The starting design is a 68-residue minibinder of three helices, set against a largely helical face of kanamycin nucleotidyltransferase from an unclassified Calothrix. All structures and effects on binding described here are computed, not measured.

Target sequence: MDEDWAITHGAYFDLKLLHGSHDFFIKLQNTLESLPQELFVDAIREIIIGNIYEDIGKLRNSRLTSNMGYLPILACGIAEQGALAIGLAHKKCYSTRALMLKESLEFENRPQGYLELCKIVMDGKLNDFDTIAKTIEMFWVGLVEWALENDFNLEKRCIAPI

Starting binder sequence: HRRREVQVKMVKFLQKAPMYLNDHFAGSDEEPSEEEEEEAMKERLEKEYPDDEEMAEEIFEAILELAN

Predicted complex (target, then binder):
């Protein structure tokens, strides 16, 4: 516990301050919890229809054009957008981008297939393009079902069918 | 409507605000002031809306209204 211990403890004492003060973080969290539910529903809908649905289209186009090297990039992006939607559904912020996927998995109310998507991304299992594509498509199905279960009303706000 | 659109974008930004602030102040030994945190958020909004400065300003003002 020599030099490494001292460095670790010094960084640990300063870590709370680097998160933008404790009071500001609490204030931000309280602000989110006070906002009307319909704003969160609209934000979730924008992520699902405006971001993830577009990425599903990119997945399918990349497969048709044999641009399979794009699939790992899509997997990472879709997992991240999924984390944002899940967090909004719980009115929670994530502490750092590095921990966002890990923290998103702490929520029990999440789409089926999300865990499997996060596993291939976080474990770096991104060299089997067919598995990536299947995992993303299964997540998309689970995401649409999850939105319906939570009354996010995707179909009334989006005219484009899946 | 425009007000609803700003509020929805504000919610999406606020969810990510801790990540932005932690990245912005990474490696600093000093605790940022509230003014420095607000400036960092404004700078990030300008980066997210580079072609729509009015939207960035409206979102920032909406955040400030909630903080008061």

Helix 1 supplies most of the contacts, running from binder R4 beside target D42 to binder N22 beside target H19. Helix 2 meets target F24 and K27, and the end of helix 3 reaches target K27, T31 and L35. Each candidate is made from, and compared with, the parent sequence, meaning the best design so far.

What happens with L21->E and A67->L together? Binder L21, in helix 1, rests on target F24, while binder A67, in helix 3, hydrogen-bonds through its backbone to target K27.

Prediction: The pair is predicted to be neutral and is not kept. Binder L67 retains the bond and adds contact with target K27 and L28, but binder E21 only grazes the target. A gain at one position may offset a loss at the other.

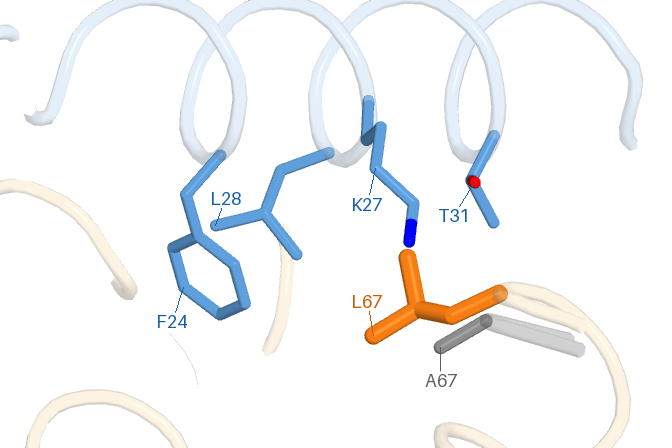
A67->L beside target F24, K27, L28 and T31, with the old side chain gray, the new one orange and target residues blue. Throughout, dashed lines are the polar contacts of just the one model drawn; some don't hold up in repeat predictions, and the text doesn't count them.

How does the binder respond to R4->E with E37->D? Its R4, in helix 1, touches target E38 and L39 and forms a salt bridge with D42; its E37, in helix 2, lies against target F24.

Prediction: Predicted binding is far weaker, and the candidate cannot be placed reliably on the target. Repulsion between the new glutamate and acidic target E38 and D42 is plausible, though shortening residue 37 may also matter.

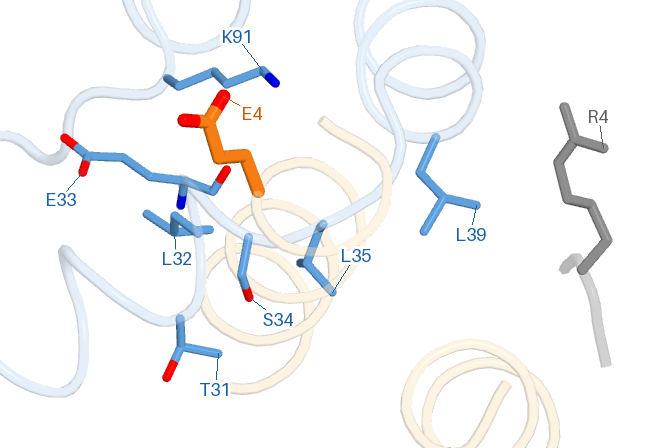
R4->E, overlaid on the parent's pose, with target L32, E33, L35 and L39.

What does N22->R do? Binder N22, in helix 1, touches target H19 and hydrogen-bonds to the backbone of target S95.

Prediction: Predicted binding is about the same. The binder shifts and the arginine reaches target F13 and T96, apparently trading one set of contacts for a comparable one.

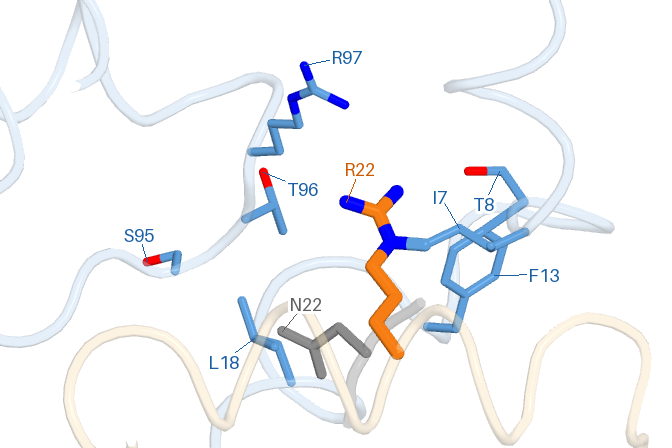
N22->R with target F13, S95 and T96.

What follows from K12->L with G27->H? Binder K12, in helix 1, touches target A43 and pairs with the charge of target E46. Binder G27 sits in a loop without lasting target contact.

Prediction: The pair is predicted to strengthen binding, and both replacements enter the parent sequence. The pose shifts, binder L12 lies against target A43, E46 and I47, and binder V11 gains contact with A43. Nonpolar packing may suit this patch better than an exposed salt bridge. Binder H27 makes no steady contact, but it could influence the loop, so the credit cannot be divided.

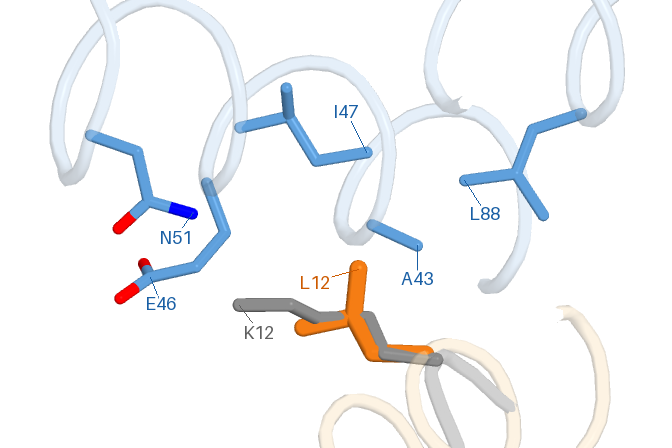
K12->L with target A43, E46 and I47.

What if L12->V is combined with I63->P? Binder L12 spans target A43, E46 and I47, and binder I63, in helix 3, touches target F24 and L28.

Prediction: This candidate is predicted to be strongly deleterious. The shorter valine reaches only target A43, and the proline just brushes target T31. Proline lacks the backbone hydrogen that a helix uses for bonding, so a disturbed helix 3 may compound the lost packing.

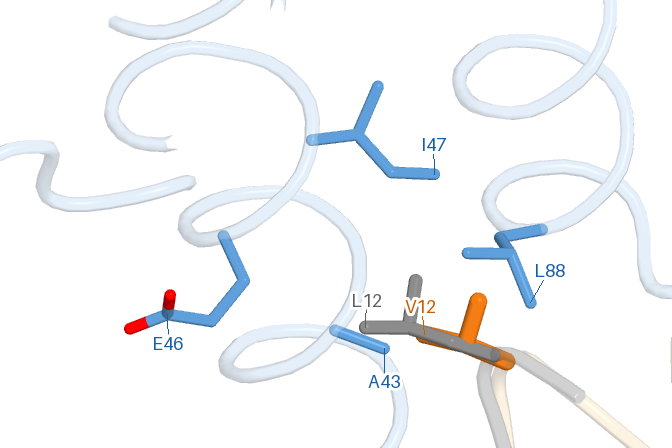
L12->V with target A43, E46 and I47.

How does R4->Y fare? In the parent sequence, binder R4 forms salt bridges with target E38 and D42 and touches L39.

Prediction: The replacement is predicted to be neutral, so arginine stays. Tyrosine lies against target L39 and D42 and hydrogen-bonds to D42 and the backbone of E38. These contacts seem to stand in for the salt bridges, suggesting that positive charge is optional here.

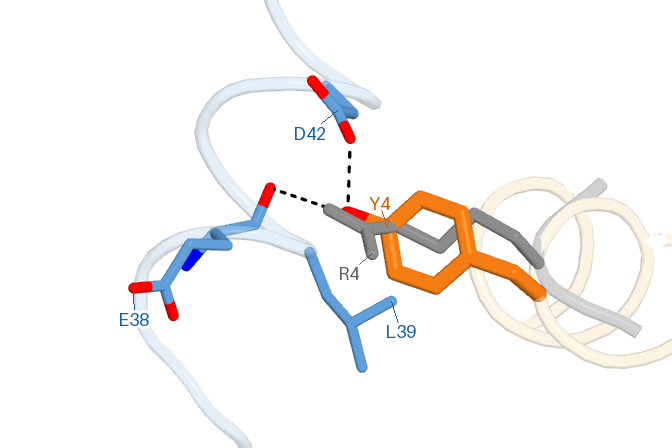
R4->Y with target E38, L39 and D42.

What is the effect of M19->N? Binder M19, in helix 1, sits among target Y94, T96, R97 and M100.

Prediction: It is predicted to weaken binding greatly. Asparagine only skims target S95, T96 and R97. It is probably too short and too polar to fill the space that the flexible, nonpolar methionine occupies.

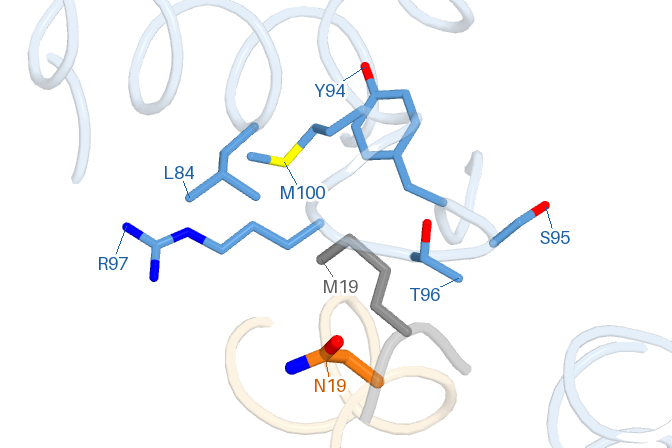
M19->N with target Y94, T96, R97 and M100.

What comes of F25->I with L64->M? Binder F25, in helix 1, lightly brushes target H22, and binder L64, in helix 3, touches target F24.

Prediction: Predicted binding is weaker. The pose shifts, and neither new side chain holds a steady contact with the target. The original shapes may help seat the helices, though either replacement could be responsible.

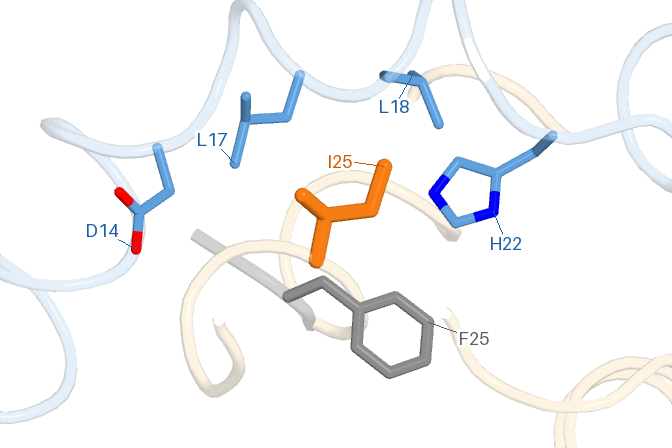
F25->I with target L17, L18 and H22.

What does V11->R bring? Binder V11, in helix 1, faces target F40 and A43.

Prediction: The replacement is predicted to be severely deleterious, and no dependable pose emerges. A long, charged side chain probably cannot fit where a compact valine meets nonpolar surface, and burying a charge without a partner is costly.

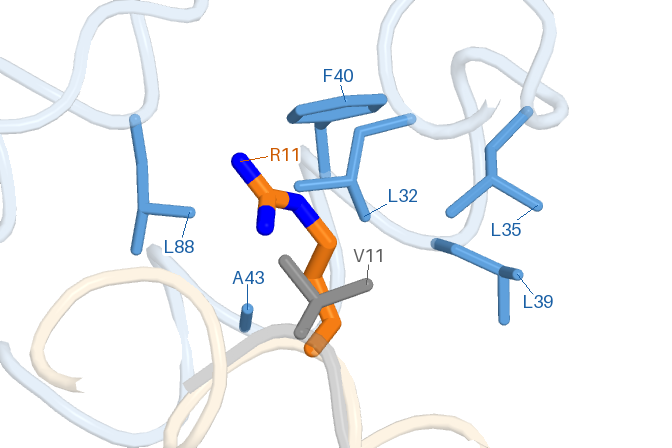
V11->R with target L39, F40 and A43.

What happens when Q15->N shortens an amide side chain in helix 1? Binder Q15 touches target L84 and L88 and hydrogen-bonds to the backbones of target L84 and K92.

Prediction: Predicted binding hardly changes, and glutamine stays. Asparagine lets go of target L84 but keeps the contact with L88 and the bond to K92, which appear to be enough.

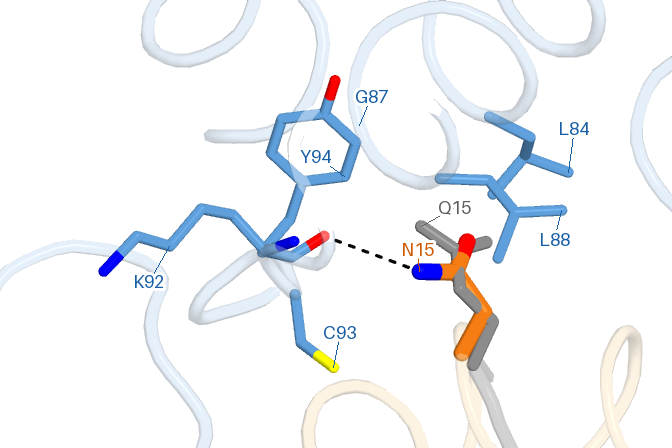
Q15->N with target L84, L88 and K92.

How does the interface take L14->Y? Binder L14, in helix 1, rests against target L32.

Prediction: Predicted binding is much weaker, although tyrosine touches both target L28 and L32. Its own contacts do not explain the result. Binder N22 and E37 lose hydrogen bonds to target H22, so the bulky ring may disturb the fit elsewhere, but those bonds also vanish in the neutral Q15->N candidate.

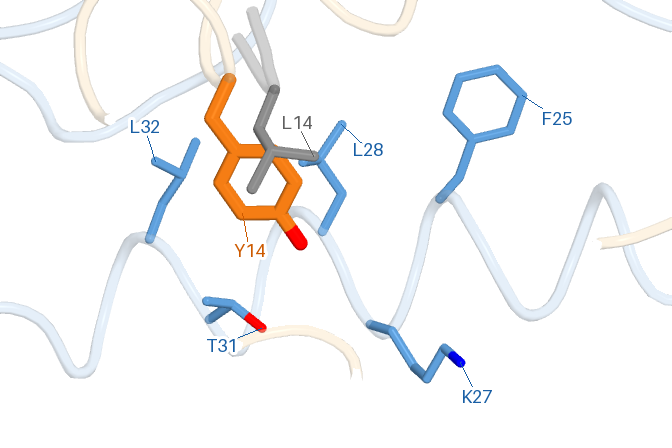
L14->Y with target L28, T31 and L32.

What about M19->Q? The binder's methionine contacts target Y94, T96, R97 and M100, and glutamine is of similar length.

Prediction: This is predicted to be deleterious, though less so than asparagine. Glutamine keeps only the contact with target R97. Together, the two amides suggest that this site favors both reach and nonpolar character.

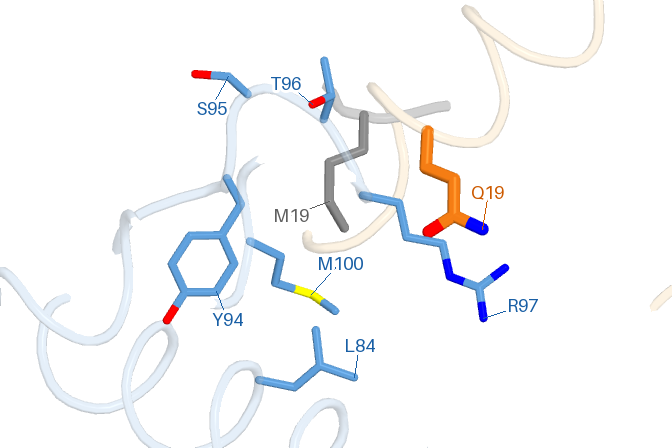
M19->Q with target Y94, T96, R97 and M100.

What does E31->H change? Binder E31 lies in the loop after helix 1, touching target S21.

Prediction: The replacement is predicted to be neutral and is not kept. Histidine lies along target L18, H19 and G20 and hydrogen-bonds to the H19 backbone. Other contacts disappear, including bonds to target H22, perhaps cancelling the gain.

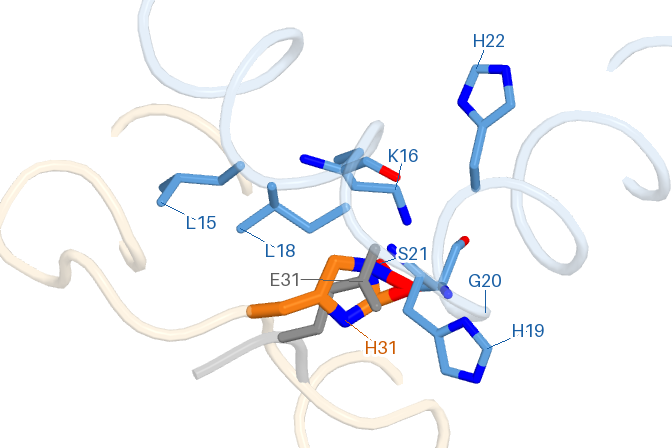
E31->H with target L18, H19, G20 and S21.

How do V8->S and M41->I act together? Binder V8, in helix 1, touches target D42 and A43, while binder M41, in helix 2, touches target F24.

Prediction: They are predicted to weaken binding sharply. Serine hydrogen-bonds to the backbone of target A43 and isoleucine still meets target F24, but binder R4, V11 and A17 each lose a contact. The new bond may be poor compensation for looser packing along helix 1, although the two effects are not separated.

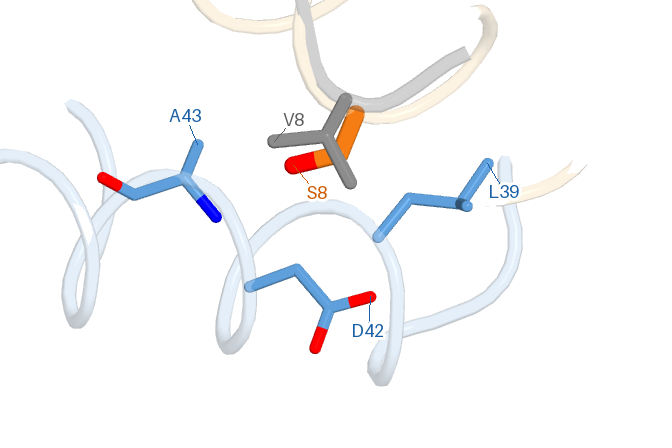
V8->S with target L39, D42 and A43.

What results from F25->L with E38->M? Binder F25 is in marginal contact with target H22, and binder E38, in helix 2, lies against target F24.

Prediction: The pair is predicted to be deleterious. Methionine maintains contact with target F24, while leucine finds no steady partner. Both candidates that remove the binder's F25 ring lose ground, hinting that it is useful, but each carries another replacement.

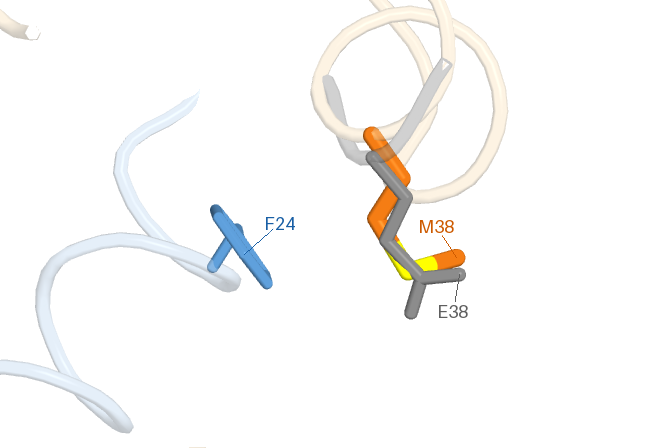
E38->M with target F24.

Where does L21->S lead? In the parent sequence, binder L21 contacts target H22 and F25.

Prediction: Predicted binding is weaker. Serine still touches target F25 but no longer H22, and other helix 1 contacts lapse. A small polar side chain probably covers these rings less well than leucine does.

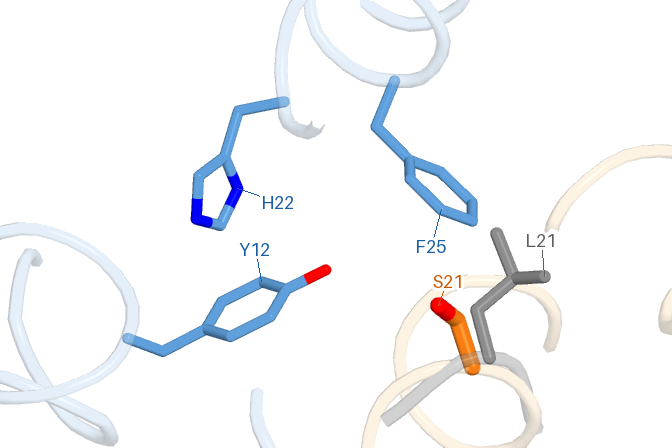
L21->S with target Y12, H22 and F25.

What does A67->L do by itself? Binder A67, near the end of helix 3, now touches target F24 and L28.

Prediction: The replacement is predicted to be beneficial and joins the parent sequence. Leucine lies against target F24, K27 and T31, and its backbone hydrogen-bonds to K27. The larger nonpolar side chain probably fills space that alanine leaves open. Its earlier neutral showing may reflect a cost from L21->E, though the parent also differs.

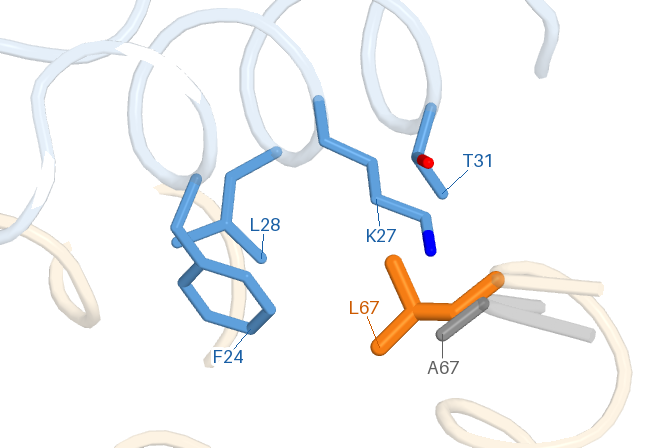
A67->L with target F24, K27, L28 and T31.

What is the outcome of D23->E with E37->M? Binder D23, in helix 1, has no regular target partner. Binder E37 touches target F24 and hydrogen-bonds to the backbone of target S21.

Prediction: Predicted binding is essentially unchanged, and neither replacement is kept. Binder E23 forms a salt bridge with target R97, while methionine touches target S21 and F24 without the hydrogen bond. Contacts with target H19 are also lost, so gains and losses may balance.

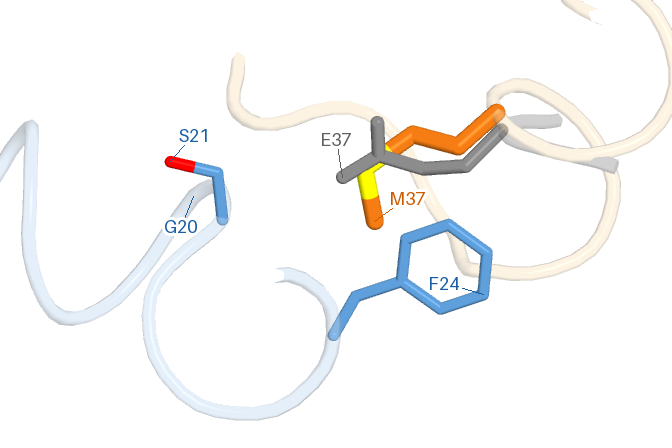
E37->M with target G20, S21 and F24.

How does E39->Q affect the design? Binder E39, in helix 2, makes no sustained contact with the target.

Prediction: It is predicted to be neutral, and the parent sequence stands. Glutamine likewise has no steady partner, which probably explains why removing the charge matters so little.

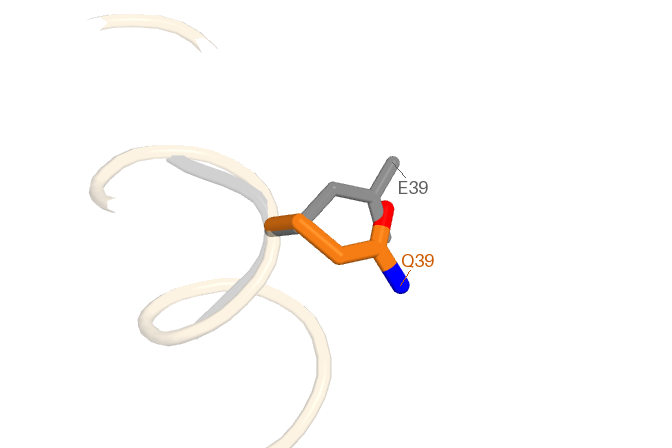
E39->Q, with no target residue near enough to be drawn.

The best design overall carries K12->L, G27->H and A67->L. Its interface is modelled with confidence, and its predicted binding is far stronger than that of the starting design.

Final binder sequence: HRRREVQVKMVLFLQKAPMYLNDHFAHSDEEPSEEEEEEAMKERLEKEYPDDEEMAEEIFEAILELLN

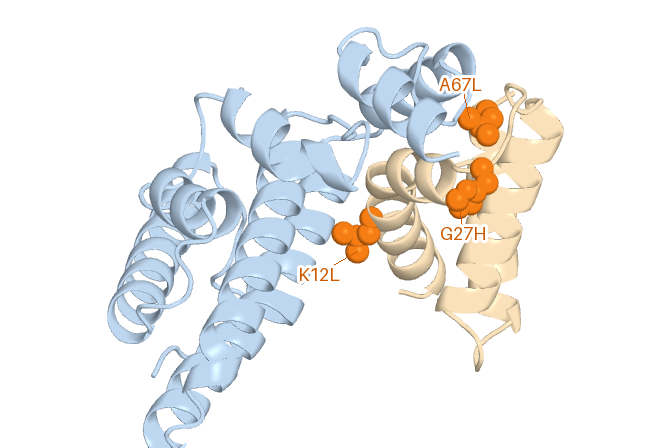
The whole final complex, with the target pale blue, the binder pale orange and the side chains that differ from the start as orange spheres.

Against this target, the predictions favor a closely fitted, mostly nonpolar face on binder helix 1. Single replacements support a compact valine at position 11 against target F40 and A43, leucine over tyrosine at 14, a long nonpolar methionine at 19 among target Y94, T96, R97 and M100, and leucine at 21 near target F24 and F25. Binder V8, L12 and F25 also appear favored, although that evidence comes only from paired replacements. On helix 3, leucine is preferred to alanine at 67, where it joins helix 2 in covering target F24.

The polar contacts allow more freedom. Binder position 4 accepts arginine or tyrosine as a partner for target D42, and position 15 accepts either amide for bonding to the backbone of target K92. New contacts from binder positions 22, 23 and 31 bring no predicted gain in the candidates tried. The predictions disfavor a large charged residue at 11, polar amides at 19 and serine at 21. With less certainty about the cause, they also argue against serine at 8, proline within helix 3, and an acidic residue at 4 facing the target's E38 and D42.